The target is NblA, a cyanobacterial protein involved in degrading the light-harvesting phycobilisome.

Target sequence: MMTPQVSAPQLSIEQIVLEIFSTRRITRTDRRRLMSMLLAKDFLSSEEQNSINRMFESLRQGAIRVVD

The binder is an antibody Fv, starting as: VH: EVQLQQSGPELVKPGASVKISCKASGYRSKRYSMHWVKQSHGKSLEWVGYTLPADGKTGYNQKFKSKATLTLDNSSRTAYMELRSLTSEDSAVYYCVRLFNIRGLLAVVYWGQGTTLTVSS VL: DIKMTQSPSSMYASLGERVTITCKASQGIDMFLSWFQQKPGKSPKTLIYRTLLSMDGVPSRFSGSGSGQDYSLTISSLEYEDMGIYYCLQDHGNVLTFGAGTKLELK

Co-folded model of the target and the binder:
Amino acid sequence: MMTPQVSAPQLSIEQIVLEIFSTRRITRTDRRRLMSMLLAKDFLSSEEQNSINRMFESLRQGAIRVVD
Amino acid sequence: EVQLQQSGPELVKPGASVKISCKASGYRSKRYSMHWVKQSHGKSLEWVGYTLPADGKTGYNQKFKSKATLTLDNSSRTAYMELRSLTSEDSAVYYCVRLFNIRGLLAVVYWGQGTTLTVSS
Amino acid sequence: DIKMTQSPSSMYASLGERVTITCKASQGIDMFLSWFQQKPGKSPKTLIYRTLLSMDGVPSRFSGSGSGQDYSLTISSLEYEDMGIYYCLQDHGNVLTFGAGTKLELK
């Protein structure tokens, strides 16, 4: 019997950004996770890049708040 | 975690050359620029230049173009700055600075511990 | 070259006080601005990058704001460990330019 379950609870950049938009808050943990993932990558996919772009624009506009 | 380890302090005579190293550890990413910064007398900060590991490009502040040579060894993740024809005015603390720039979205600045250069006769 | 004009050059403030430091760029830098702190004999530490985002481990009392040419660093309630010299740094493109620094001392 085979489980289709993907191992590891690793969140993707897109998943983290979706959570941030859902709550309208970017936590210290979110920032730490994103920074760690970005520093580990040689390049970002177009989807990853677009997610980060939209998050920053929302921060700039005040639609997402920086919290602890 | 990004760590930048610079070579130790240097005491050299006027007219000599010195080569300062900066080794990056932790992350394997090549999406960064390595910069060098001179700090004189614990205050004035001056940009010397940069290297880009992704395509090997270098750029210099015009003031330092005849003084400094910047190189990068990607295999050892080590950046180098050679300063030549040293004078007492070159005495300073020199920092390597690593910036991550993901298509202009994020610029994260990490500093080395600094290398003190003393030029004395 | 993009010149960064930082003010004030020095200031005294009391514990618990709100402190604001400003940098003005000679042209728009599209929020590519960082703030860093340097204590005597120590290497610089980045506090804020991309105008708005704090580095890991930076207390929440530090915040950045601004756009275009005008940028600010705010310490909402000054603490003893916040003494030191603060600098802005523009990193628009691959050329770095620095503010002249603001020395922050206890009143």

The largely helical site combines hydrophobic residues, including Met35, Leu38, Leu39, Ile52, Phe56 and Leu59, with a loop from Lys41 to Leu44 and a basic cluster of Arg28, Arg31 and Arg32. Binder residues are marked heavy or light, unmarked residues belong to the target, and numbering is sequential along each chain. All structures and binding outcomes here are computed, and none has been tested experimentally.

Does heavy I102L + heavy R103L + light L53K make a weaker or a stronger binder? Heavy Ile102 rests on Leu38 and Leu44, heavy Arg103 meets Gln49, and light Leu53 grazes Leu59.

Prediction: A much weaker binder, with no reliable placement on the target. A lysine near Leu59 may be unwelcome, but the mutations cannot be judged separately.

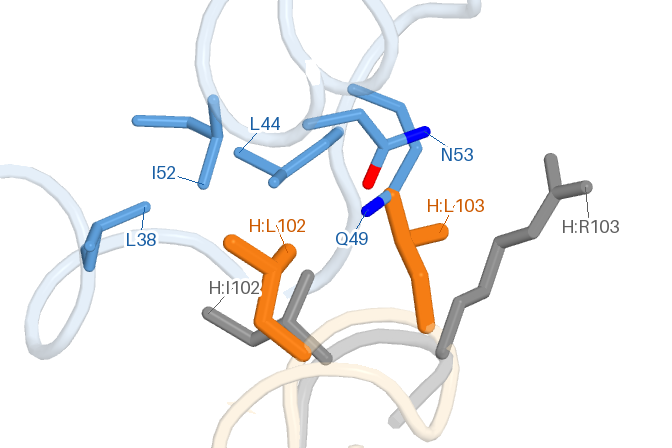
Heavy I102L + R103L overlaid on the earlier pose near Leu38, Leu44 and Gln49, with old side chains gray, new ones orange and target residues blue. Throughout, dashed lines are the polar contacts of just the one model drawn; the text counts only contacts that most of the models share.

What happens to binding with light R50N? Light Arg50, in CDR-L2, lies against Phe56.

Prediction: Binding probably deteriorates, and the pose becomes uncertain. Asparagine may be too short to cover the aromatic ring as arginine does.

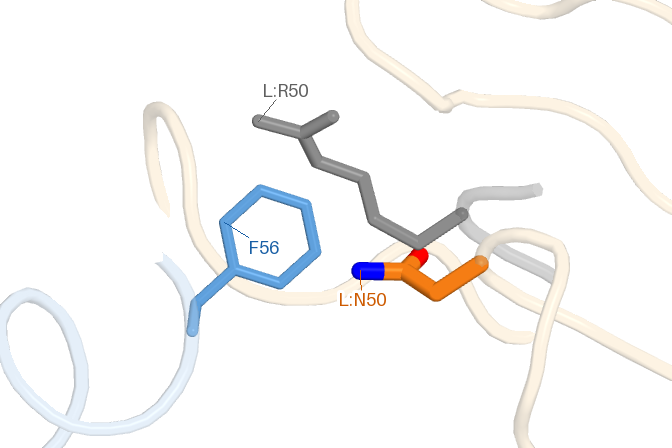
Light R50N beside Phe56.

Can light D56R be regarded as beneficial for engaging the target? Light Asp56 forms a salt bridge with Arg32.

Prediction: No, it is detrimental, and no dependable pose emerges. Reversing the charge likely turns attraction to Arg32 into repulsion.

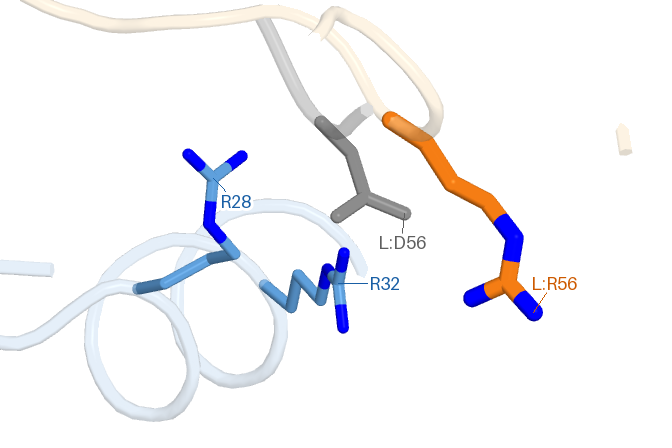
Light D56R near Arg28 and Arg32.

Does heavy Y27F + heavy F100T + light Y49Q gain or lose affinity? Heavy Tyr27 touches Leu39 and Ala40, heavy Phe100 touches Leu39, and light Tyr49, in the framework, meets Met35.

Prediction: Neither; modelled affinity is about the same, and the starting design is kept. Light Gln49 still meets Met35, but both new heavy residues lack steady contact. The pose shifts, losing hydrogen bonds to Lys41 and Asp42 while gaining one to Gln49 and a salt bridge from light Asp30 to Arg60. These changes may cancel out.

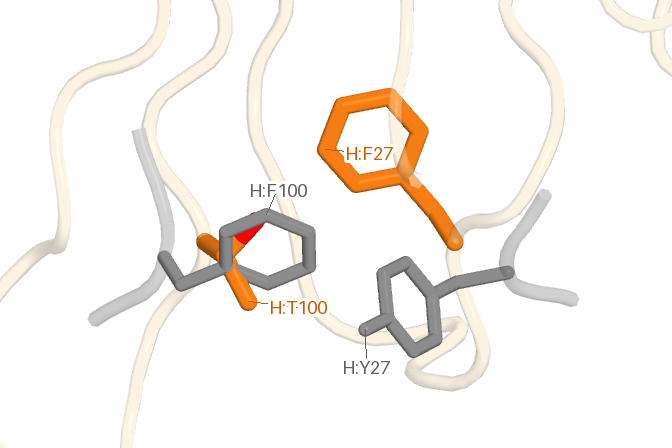
Heavy Y27F + F100T, with the old binder overlaid on the new pose.

How does heavy L106K affect recognition of the target? Heavy Leu106, in CDR-H3, sits against Leu38.

Prediction: Recognition suffers, leaving no trustworthy pose. Placing a charge against a leucine probably costs hydration without offering a polar partner.

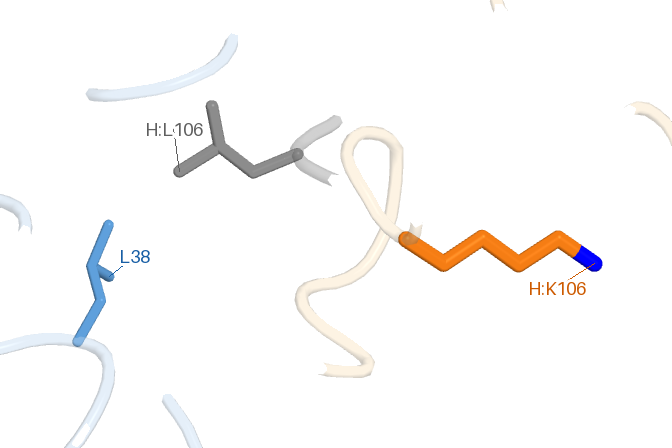
Heavy L106K on the earlier pose, beside Leu38.

Is the binder weaker or stronger with heavy Y27E + heavy R31W + light D56R? Heavy Tyr27 covers Leu39 and Ala40, heavy Arg31 meets Phe43, and light Asp56 pairs with Arg32.

Prediction: A weaker binder, whose contacts cannot be assigned. Light D56R is unfavorable alone and may account for the loss.

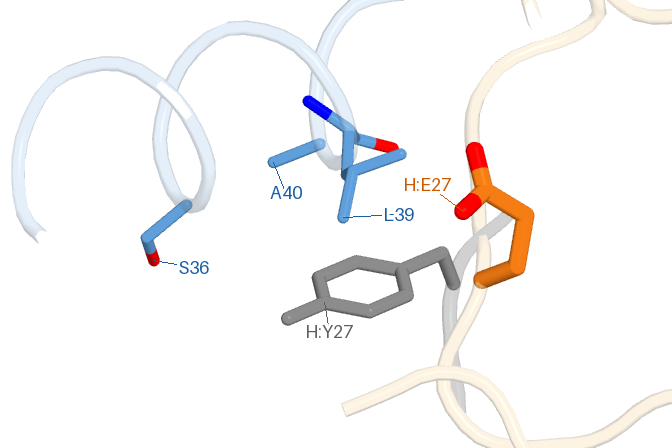
Heavy Y27E on the earlier pose, near Ser36, Leu39 and Ala40.

What happens to binding with heavy R31Q + heavy R103P + light D56N? The original residues contact Phe43, Gln49 and Arg32, respectively.

Prediction: Binding probably deteriorates, with no settled pose. Asparagine cannot keep the salt bridge and proline may distort CDR-H3, though neither effect is isolated.

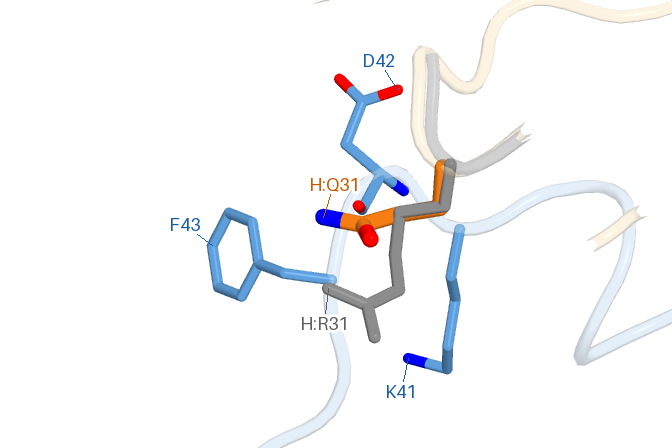
Heavy R31Q on the earlier pose, near Lys41, Asp42 and Phe43.

Can heavy Y27F + light L53R + light D56E be considered beneficial? Heavy Tyr27 contacts Leu39 and Ala40, light Leu53 brushes Leu59, and light Asp56 pairs with Arg32.

Prediction: No, it is strongly detrimental, and the placement is unreliable. Keeping a negative charge at light position 56 is not enough here. Glutamate's extra length or an arginine beside Leu59 could be at fault.

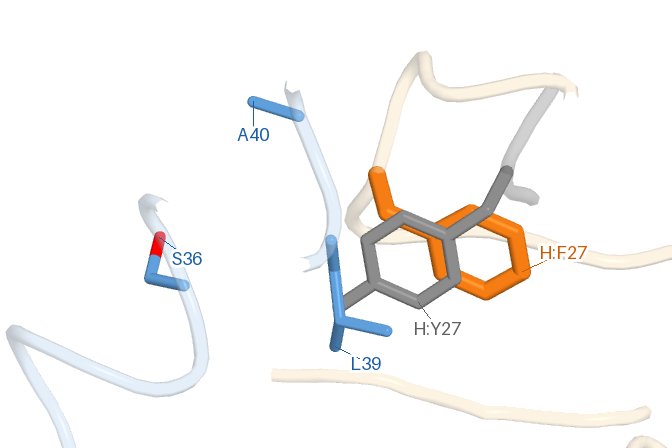
Heavy Y27F near Ser36, Leu39 and Ala40.

Does heavy F100Y + heavy R103H + light L52K gain or lose affinity? The residues replaced lie against Leu39, Gln49 and Leu59, respectively.

Prediction: It loses modelled affinity and has no clear pose. Adding a hydroxyl and a charge at two leucine contacts plausibly contributes.

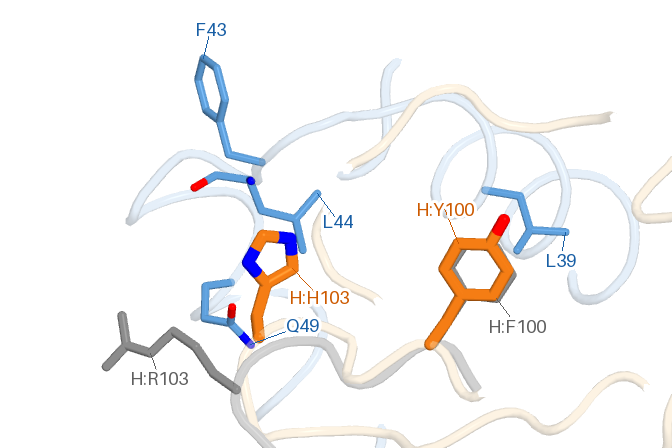
Heavy F100Y + R103H on the earlier pose, near Leu39, Phe43, Leu44 and Gln49.

How does heavy K30Y + F100I + L106T affect recognition? The backbone of heavy Lys30 hydrogen-bonds to Asp42, while heavy Phe100 meets Leu39 and heavy Leu106 meets Leu38.

Prediction: Recognition suffers greatly, and no convincing complex forms. The smaller, beta-branched residues in CDR-H3 may cover the two leucines poorly.

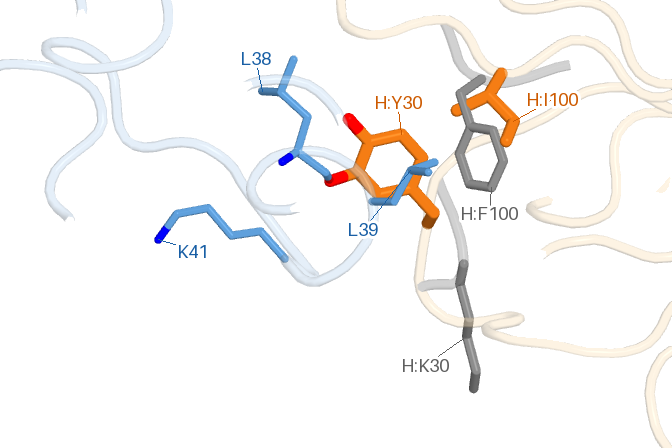
Heavy K30Y + F100I near Leu38, Leu39 and Lys41.

Does heavy R28L + L105K + Y110L make a weaker or a stronger binder? Heavy Arg28 skims Asp42, heavy Leu105 nestles among Gln49, Ile52 and Asn53, and heavy Tyr110 touches Leu39.

Prediction: A much weaker binder with an uncertain pose, so the starting design remains the best design so far. A charge against Ile52 and reduced cover for Leu39 are possible causes.

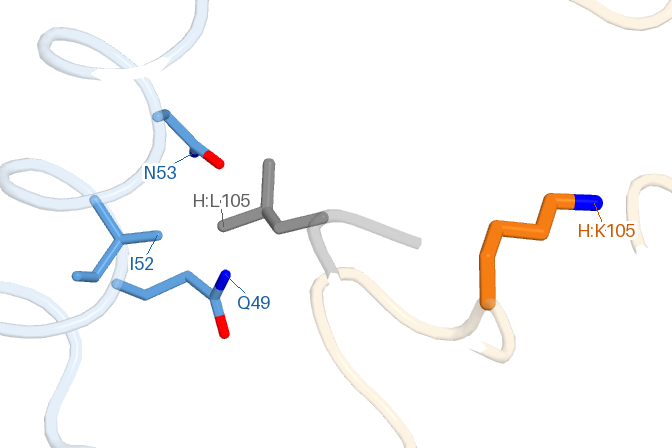
Heavy L105K on the earlier pose, near Gln49, Ile52 and Asn53.

What happens to binding with heavy R31M? Heavy Arg31, in CDR-H1, leans on Phe43 in the target's loop.

Prediction: Binding probably improves, and the mutation is carried forward. Heavy Met31 contacts both Asp42 and Phe43, and heavy Arg28 and heavy Ser29 gain backbone hydrogen bonds with Leu39. Some contacts lapse, including that of light Tyr49 with Met35. A flexible, uncharged side chain seems to fit this loop better. Tryptophan and glutamine appear here only alongside mutations of light Asp56, so their own effects are unknown.

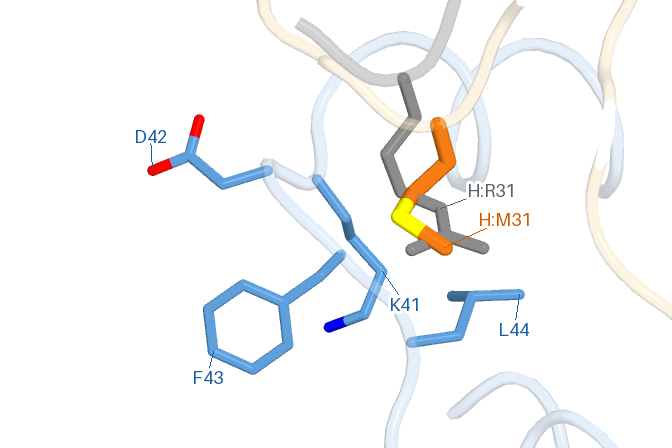
Heavy R31M near Lys41, Asp42, Phe43 and Leu44.

Can heavy Y32F + I102V + L105A be regarded as beneficial? In the best design so far, heavy Tyr32 has no steady contact, heavy Ile102 meets Leu44, and heavy Leu105 touches Leu38 and Ile52.

Prediction: Yes, it is beneficial, and all three mutations are kept. Heavy Phe32 reaches Leu39, heavy Val102 contacts Leu38, Leu44 and Ile52, and heavy Ala105 retains Ile52. The backbone of heavy Arg103 gains a hydrogen bond to Gln49. Smaller nonpolar side chains may let CDR-H3 settle closer, although the new phenylalanine contact could matter as much.

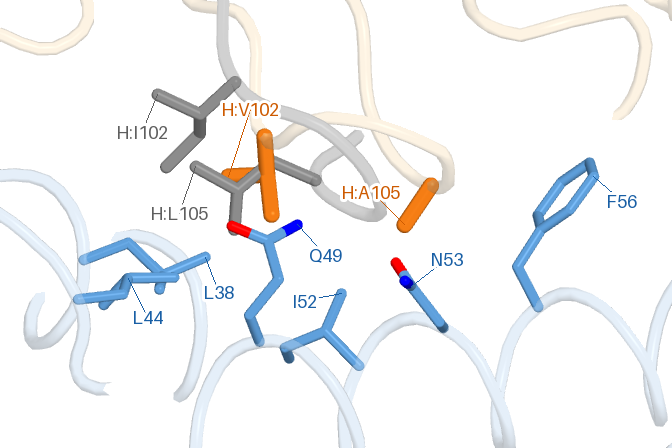
Heavy I102V + L105A near Leu38, Leu44, Gln49 and Ile52.

Does heavy Y27L + A105M + L106W gain or lose affinity? Heavy Tyr27 rests on Leu39 and heavy Ala105 on Ile52, while heavy Leu106 now only grazes Met35, Leu38 and Ile52.

Prediction: It loses modelled affinity and is set aside. Heavy Met105 meets Gln49 and Ile52, and heavy Trp106 spreads over Leu34, Met35, Leu38, Met55 and Phe56. However, heavy Leu27 scarcely reaches Leu39, heavy Ser29 stops resting on it, and heavy Phe100 loses both Met35 and Leu39. Added bulk may win local contacts by displacing others.

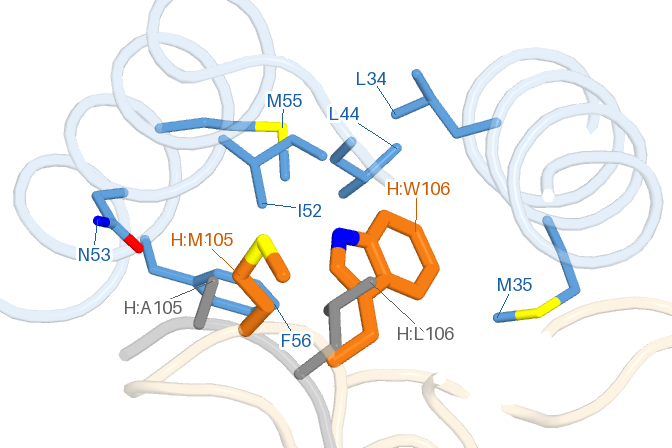
Heavy A105M + L106W near Leu34, Met35, Ile52, Met55 and Phe56.

How does heavy Y27N + K30E + Y110N affect recognition? Heavy Tyr27 contacts Leu39, heavy Lys30 shares a backbone hydrogen bond with Asp42, and heavy Tyr110 brushes Met35.

Prediction: Recognition suffers greatly, without a dependable pose. Replacing aromatic rings with small polar groups likely removes hydrophobic cover, and glutamate may repel Asp42.

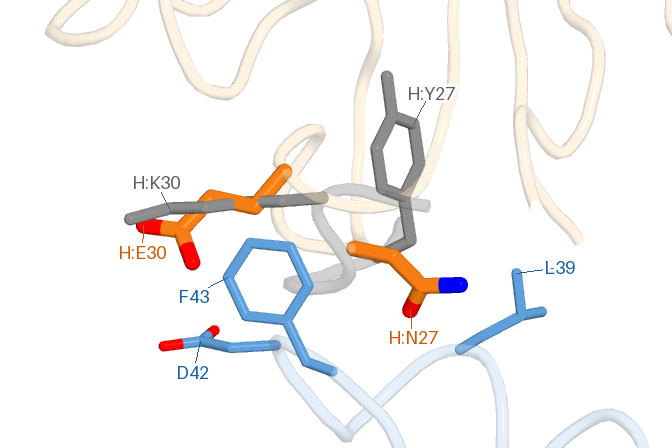
Heavy Y27N + K30E on the earlier pose, near Leu39, Asp42 and Phe43.

Is the binder weaker or stronger with heavy N101Y + heavy V109F + light V95T? These positions lie in CDR-H3 and CDR-L3, and none steadily touches the target.

Prediction: A stronger binder, which becomes the best design so far. The new residues make no steady contact either. Elsewhere, heavy Tyr27 regains Ala40 and light Leu52 reaches Val66, while backbone hydrogen bonds to Leu39 disappear. The contacts do not explain the gain, which might arise from altered loop shape.

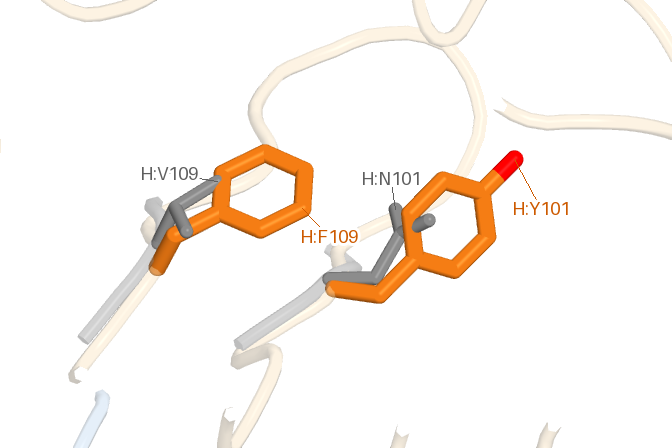
Heavy N101Y + V109F in close-up.

What happens to binding with heavy R28T + light F32W + light H92K? Heavy Arg28 just reaches Asp42, and neither light residue has a steady target contact.

Prediction: Binding probably stays level, and the mutations are not kept. Heavy Thr28 also skims Asp42 and the light positions remain unengaged, although heavy Val102 loses Leu44. These peripheral positions appear to tolerate the changes.

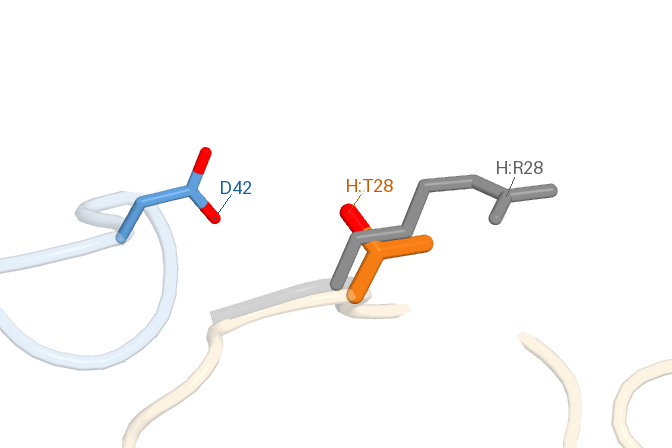
Heavy R28T beside Asp42.

The best design overall carries heavy R31M + Y32F + N101Y + I102V + L105A + V109F and light V95T. It has a confidently modelled interface and is predicted to bind far better than the start.

Final sequence: VH: EVQLQQSGPELVKPGASVKISCKASGYRSKMFSMHWVKQSHGKSLEWVGYTLPADGKTGYNQKFKSKATLTLDNSSRTAYMELRSLTSEDSAVYYCVRLFYVRGALAVFYWGQGTTLTVSS VL: DIKMTQSPSSMYASLGERVTITCKASQGIDMFLSWFQQKPGKSPKTLIYRTLLSMDGVPSRFSGSGSGQDYSLTISSLEYEDMGIYYCLQDHGNTLTFGAGTKLELK

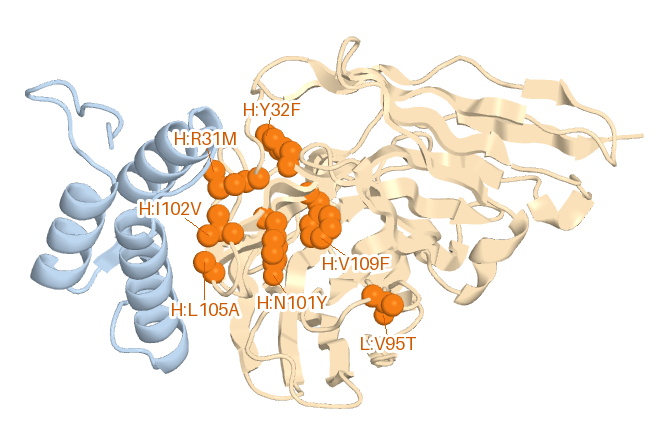
The final complex, with the target pale blue, the binder pale orange and side chains that differ from the start as orange spheres.

The predictions favor nonpolar side chains of well-matched size over this target's hydrophobic surface. Aromatic heavy Tyr27, heavy Phe32 and heavy Phe100 surround Leu39, while heavy Met31, the only individually isolated improvement, lies against the loop around Phe43. In CDR-H3, compact heavy Val102 meets Leu44, heavy Ala105 and heavy Leu106 meet Phe56, and heavy Val108 covers Met35. Light Arg50 supplies a long side chain against Phe56, and light Leu52 and light Leu53 cover Leu59 and Val66.

At the polar edges, the models favor light Asp56 opposite Arg32, with hydrogen bonds from light Ser54 to Arg28 and Arg31, and from the heavy loops to Lys41, Asp42 and Gln49. Single mutations argue against a positive charge at light 56 or heavy 106, and against shortening light Arg50 to asparagine. Combined mutations suggest, less firmly, avoiding charges beside Leu59 or Ile52, smaller polar residues at heavy 27, and extra bulk at heavy 105 and 106 together.